Biochemist: This site on a putative bacterial transcriptional regulator mixes greasy side chains with charged ones and stretches of loop backbone. How does a 73-residue minibinder cover the nonpolar parts without stranding polar groups away from water?

The target is: MNHPKGRWRAEMPKRRDTVEQDNDDKPVAAERLIFAKNFRKARIAAKLSQRDVRDKTGFAQSWVSEIETGKMAITIDNMAKLAHCVDVPLWQLLVPS

The starting binder is: SSGLSDEELDDFFLRLFRAMPLVYLRIKRIAEAASGGSGSSSAKKIIRIAEKGMNAIEKAALKALKELKKANQ

A model of the two together, with the target as the first chain:
Amino acid sequence: MNHPKGRWRAEMPKRRDTVEQDNDDKPVAAERLIFAKNFRKARIAAKLSQRDVRDKTGFAQSWVSEIETGKMAITIDNMAKLAHCVDVPLWQLLVPS
Amino acid sequence: SSGLSDEELDDFFLRLFRAMPLVYLRIKRIAEAASGGSGSSSAKKIIRIAEKGMNAIEKAALKALKELKKANQ
């Protein structure tokens, strides 16, 4: 990737509570919220709009917007594609903030 | 034929990826203490080695996850 050094990097965060809605969806929901928040930060740090993400990945801009709310299910495979788009390893995007 | 669904596999691997920053941070702190503080060239080299190791583990884990999901297809 040709991004400059000093793009967004994970920091050791203060623990945050996660909103739980359904018993069977809780573990995926927590990681979705963590990913959504960190991906949004990384995208902004990379100076990419949601439409720029669409142009780089093929994901619809509306889908990217919904992912950034943390309320939409997303597979690891798609998380990895989004992480690649912003030049941040997926493991860094999964640090709780 | 499989014991874990794609969703269960994602959950397991996400928990793995979420744990990796703690390992990385511990290595970083040790490197800084052993090399005379943050910003030393020795500490930066060791931290880069650790970061590359974390990235390699992630890549291997994603590959393994894809192979496991093939069994569900």

Structural biologist: It lays two helices across the site. All the structures and binding changes here come from computational prediction, with nothing measured at the bench.

Biochemist: In binder helix 1, P21 rests against target W91 and V95. What does P21L do?

Structural biologist: The calculation has no real preference, so the starting design stays. Leucine touches target L94 and V95, while target W91 gains binder E51 and loses binder M20. Contacts seem to be traded with little net benefit.

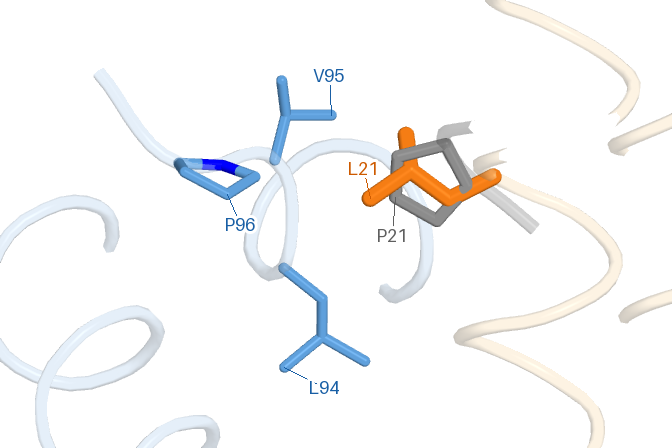
P21L near target L94, V95 and P96, with the old binder overlaid on the new pose, the old side chain gray, the new one orange and target residues blue. Here and below, any dashes link polar atoms that lie close in one sampled model; the text follows the consensus of the predictions, so the two can differ.

Biochemist: What about L14M with L22Y? Binder L14 meets target E31, I76, M79 and L94, while L22 has no consistent partner.

Structural biologist: This mutant is favored and becomes the best design so far. Methionine keeps those contacts except L94, and tyrosine reaches target P96. A more flexible chain or the added ring may help, but their effects can't be separated.

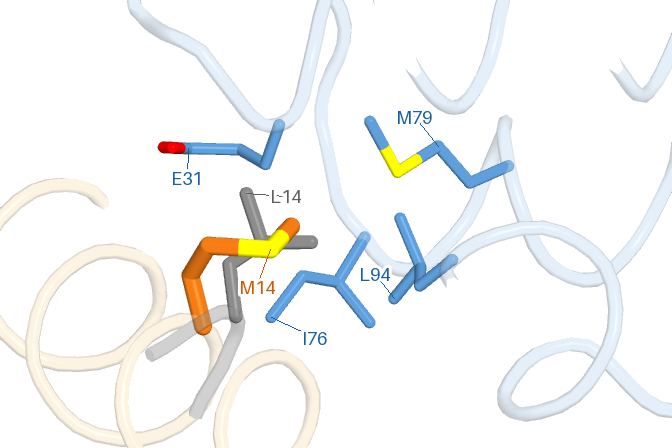
L14M among target E31, I76, M79 and L94.

Biochemist: Suppose we add Y24E and, in helix 2, L65Y. The old residues lie against target W91 and I76, respectively.

Structural biologist: The calculation strongly disfavors the pair and finds no reliable bound arrangement. Replacing a ring with a charge beside tryptophan could be costly, as could crowding the isoleucine. Neither substitution is kept.

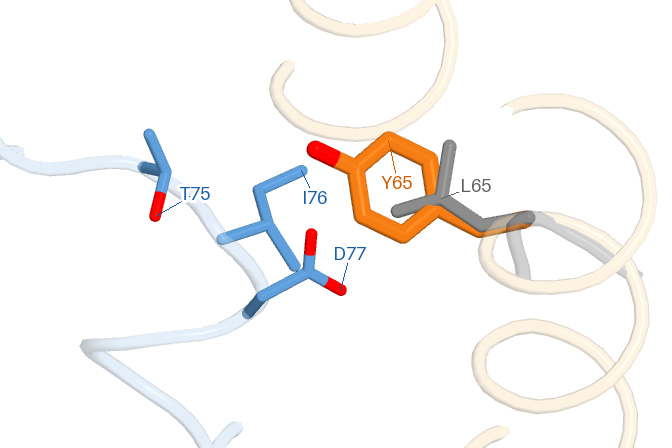
L65Y overlaid on the earlier design's pose, near target T75, I76 and D77.

Biochemist: Binder R18 forms a salt bridge with target E31. How does R18G fare?

Structural biologist: It is favored, and carries forward. Glycine only grazes target E31 and L94, so the contacts don't explain the gain. Perhaps accommodating the long arginine costs more than its salt bridge returns.

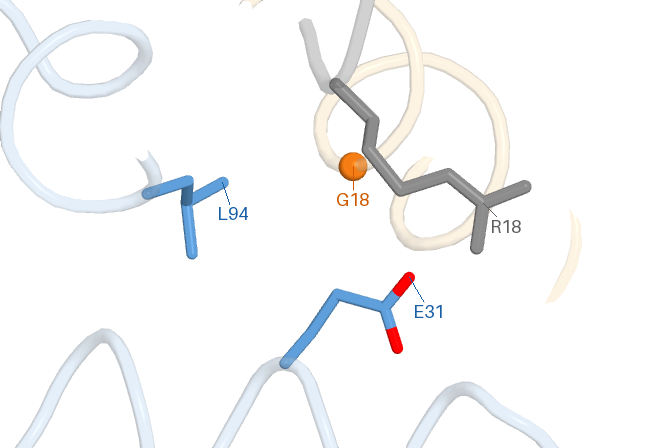
R18G beside target E31 and L94.

Biochemist: Binder P21 now sits against target L94 and V95. What happens with P21A?

Structural biologist: The calculation favors alanine, which joins the best design so far. It touches target V95, and binder F13, F17 and L25 gain contacts with target I76, W91 and V95, respectively. Alanine restores a backbone NH, plausibly letting a more regular helix settle along the site.

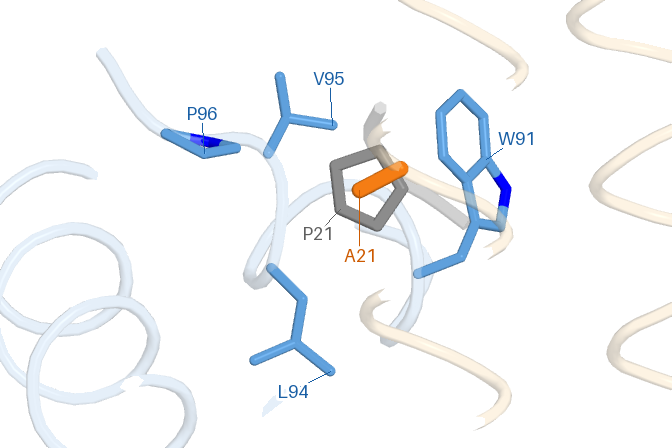
P21A near target W91, L94 and V95, with the old binder overlaid on the new pose.

Biochemist: In helix 2, binder M54 leans on target W91. And M54R?

Structural biologist: That is heavily disfavored and dropped, with no dependable placement of the binder. Arginine can stack on tryptophan, but here it probably brings charge into a spot suited to nonpolar packing.

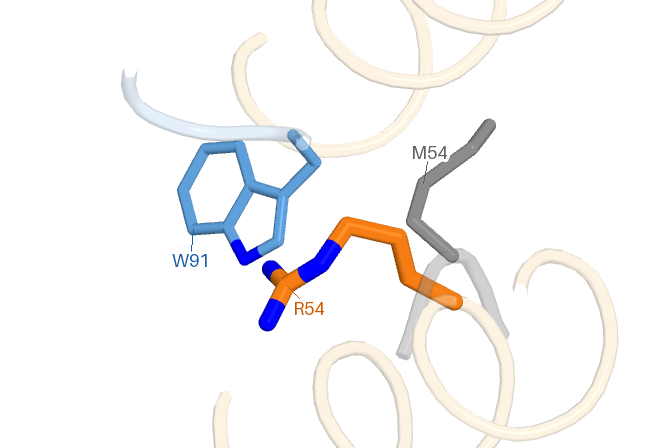
M54R beside target W91.

Biochemist: Take E7V, R15K and Y24W together. Binder E7 just brushes the target's R15, the binder's own R15 meets target V28, and binder Y24 meets target W91.

Structural biologist: The combination is favored, and all three are kept. Valine contacts target R16, and the new tryptophan spans target W91 and V95. Lysine retains target V28, adding a salt bridge to target E31 and a hydrogen bond to the backbone of target P27. Any of these could contribute.

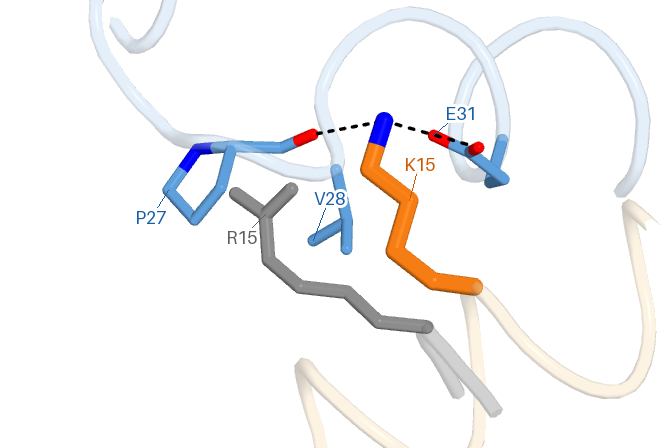
R15K with target P27, V28 and E31.

Biochemist: Binder K69, in helix 2, makes a salt bridge with target D77. What does K69E give?

Structural biologist: A disfavored mutant, so lysine stays. Glutamate puts a negative charge near that aspartate, likely turning attraction into repulsion. Binder K15 also loses its hydrogen bond to target P27.

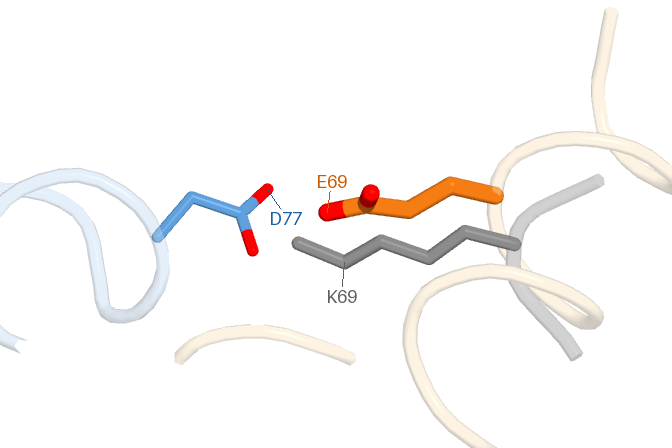
K69E beside target D77.

Biochemist: How about F17I, G18M and E58K? Binder F17 contacts target I76, L90 and W91, and G18 skims target L94. Binder E58 lies against target P89, L90 and W91, hydrogen bonding to the backbone of the latter two.

Structural biologist: They are disfavored by a wide margin and discarded. No trustworthy complex emerges. Lysine's side chain cannot accept hydrogen bonds as glutamate does, isoleucine covers less than phenylalanine, and methionine adds bulk. Each is a possible cause.

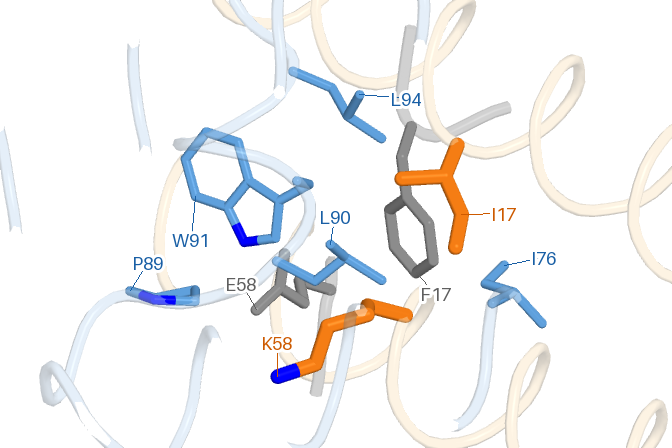
F17I and E58K with target I76, P89, L90, W91 and L94.

Biochemist: Binder L25 touches target V95. Does its isomer, in L25I, make a difference?

Structural biologist: The calculation disfavors it, and leucine remains. Isoleucine still reaches that valine, but binder D11 and M14 lose target V28, and binder F13 loses target I76. Branching nearer the backbone may shift how helix 1 sits, and the contacts gained elsewhere apparently don't compensate.

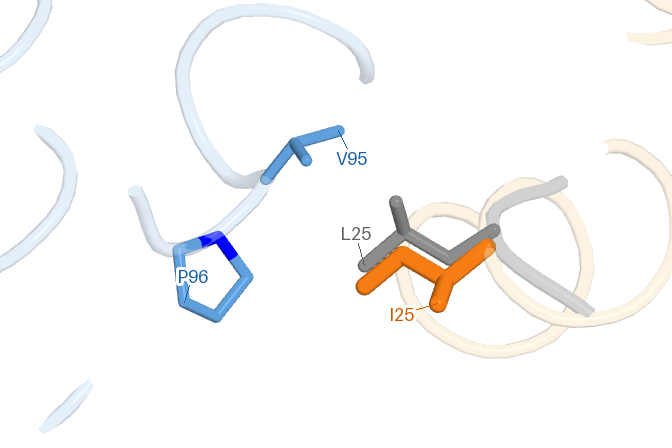
L25I near target V95 and P96, with the old binder overlaid on the new pose.

Biochemist: Binder D10 contacts target T75 and I76, hydrogen bonds to the I76 backbone, and sits near the like charge of target D77. What of D10T?

Structural biologist: It is disfavored, so aspartate stays. Threonine preserves the packing and hydrogen bond without the charge, so local contacts don't explain this. The cost may lie farther along, where binder M14 loses target I76 and binder K15 loses its bond to target P27.

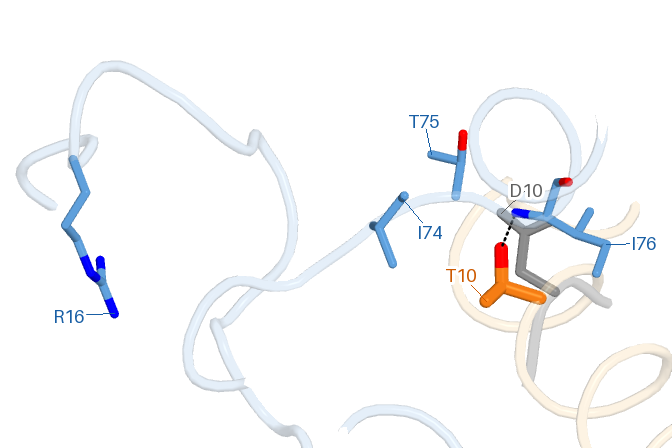
D10T among target R16, I74, T75 and I76.

Biochemist: Binder M20 rests on target W91. How is M20P judged?

Structural biologist: As strongly disfavored, and it isn't kept. Proline makes no lasting contact with the target. It gives up the packing on tryptophan and probably distorts helix 1 too.

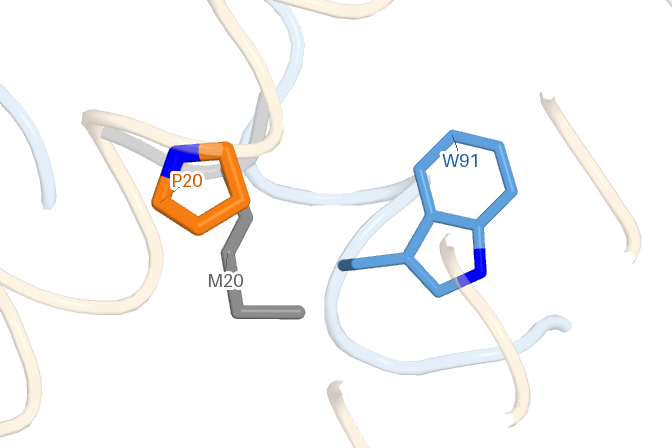
M20P beside target W91.

Biochemist: Consider F13E with M14L. Binder F13 touches target I76, while M14 spans target V28, E31, I76 and M79.

Structural biologist: The calculation sharply disfavors this mutant, so both old residues stay. Glutamate still meets target I76, while leucine contacts target E31, M79 and L94, leaving V28 and I76. Poorer nonpolar cover for I76 is a plausible cause, though neither substitution can be singled out.

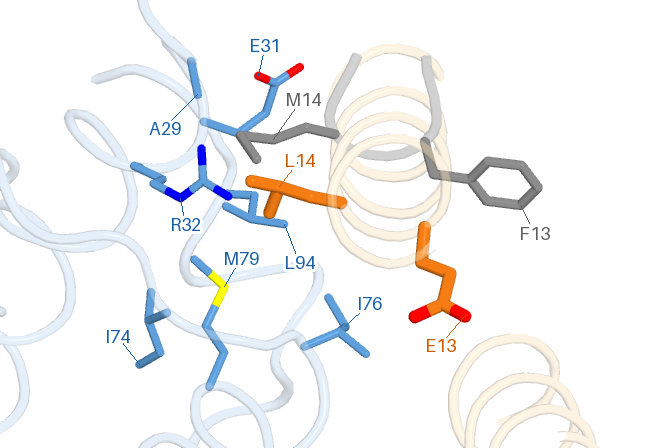
M14L and F13E near target E31, I76, M79 and L94.

Biochemist: Binder A21 currently contacts target L94 and V95. What does A21M do?

Structural biologist: It is strongly disfavored and set aside. Methionine keeps only target V95, and contacts shift along helix 1, with binder F13 losing target I76 and binder D11 and M14 losing target V28. The long chain may displace the helix. Leucine roughly matches proline in the starting design, so bulk may simply forfeit the fit that alanine allows.

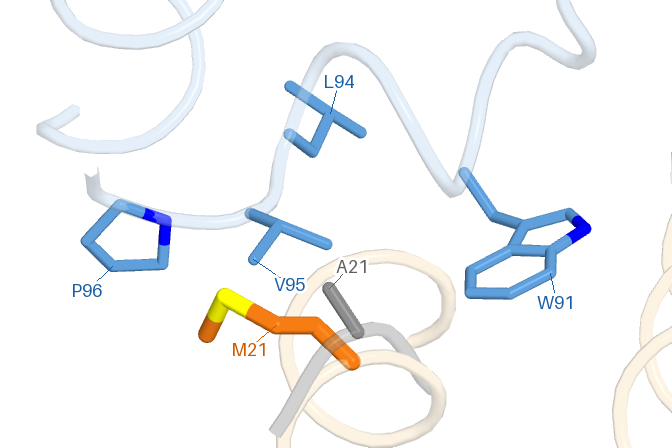
A21M near target W91, L94, V95 and P96.

Biochemist: And K15Y with M20Q? Binder K15 engages target P27, V28 and E31, and M20 lies on target W91.

Structural biologist: Together they are disfavored, and neither carries forward. Tyrosine touches target W8 instead, giving up the salt bridge and backbone hydrogen bond. Glutamine stays on target W91, but binder F17 loses it. The missing lysine interactions or a more polar neighbor for W91 could be responsible.

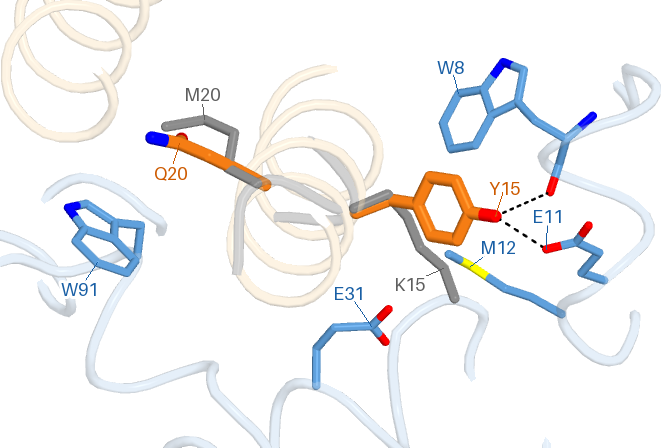
K15Y and M20Q near target W8, E31 and W91, with the old binder overlaid on the new pose.

Biochemist: What about E58Y alone? That glutamate nestles against target P89, L90 and W91, bonding to the L90 and W91 backbone.

Structural biologist: The calculation disfavors tyrosine, so glutamate stays. The new residue keeps the packing and the bond to target L90, but not the bond to W91. A carboxylate, with its two oxygens, probably suits neighboring backbone NH groups better than one hydroxyl does.

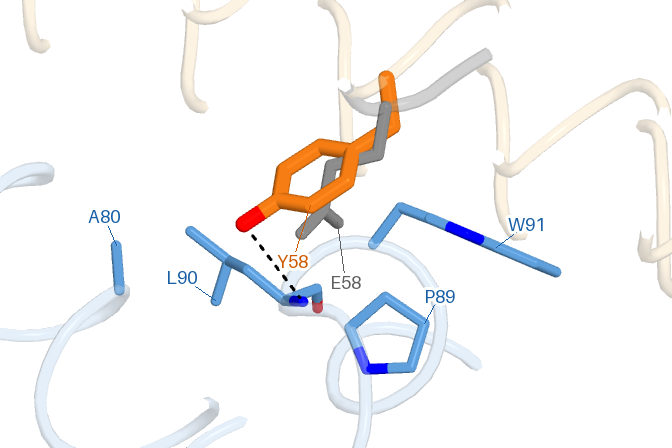
E58Y with target A80, P89, L90 and W91.

Biochemist: Back at binder A21, against target L94 and V95, how does A21S fare?

Structural biologist: Serine is disfavored and isn't adopted. It keeps both contacts and adds a hydrogen bond to the backbone of target W91, yet binder F13 loses target I76, and binder K15 loses target P27 and V28. The new bond may not repay stripping water from the hydroxyl, and serine is also a poorer helix former.

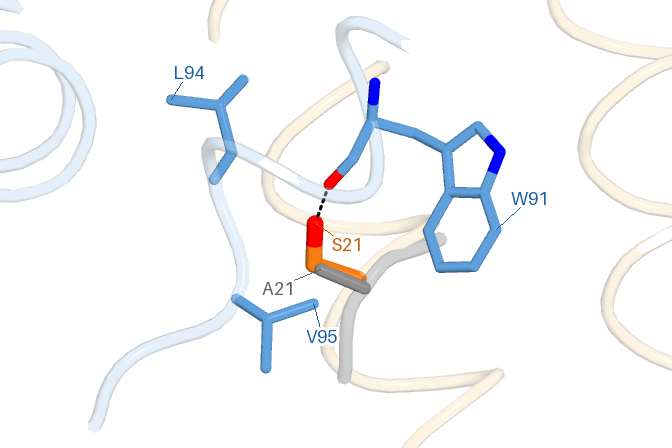
A21S beside target W91, L94 and V95.

Biochemist: Which design comes out best overall?

Structural biologist: The one carrying E7V, L14M, R15K, R18G, P21A, L22Y and Y24W. The calculation strongly favors it over the start and models its interface with confidence.

Its sequence is: SSGLSDVELDDFFMKLFGAMAYVWLRIKRIAEAASGGSGSSSAKKIIRIAEKGMNAIEKAALKALKELKKANQ

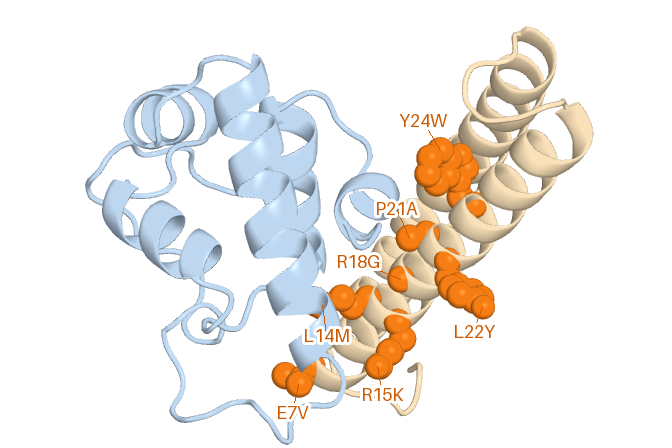
The whole final complex, with the target pale blue, the binder pale orange and side chains that differ from the start as orange spheres.

Biochemist: So what does this target want from a binder?

Structural biologist: The predictions favor nonpolar cover for two patches. Around target I76, that comes from binder F13, M14, F17 and L65. Around target W91 and V95, it comes from the rings of binder F17 and W24 and the chains of M20, L25 and M54. Small residues do best among those tried at two binder positions: glycine at 18 and alanine at 21.

They also favor well-placed polar groups. Binder E58 bonds to the backbone of target L90 and W91, and binder D10 to that of target I76, while binder K15 and K69 pair with target E31 and D77. Binder N55 also hydrogen bonds to target W91, though no mutant tests it.

On the binder, the predictions argue against proline at 20 or 21, methionine or serine at 21, arginine at 54 and negative charge at 69. Acids at 13 and 24 look risky too, though each appears only alongside another substitution. Even L25I and D10T, which keep their local packing, are disfavored, so judge a substitution by its predicted effect on the whole interface.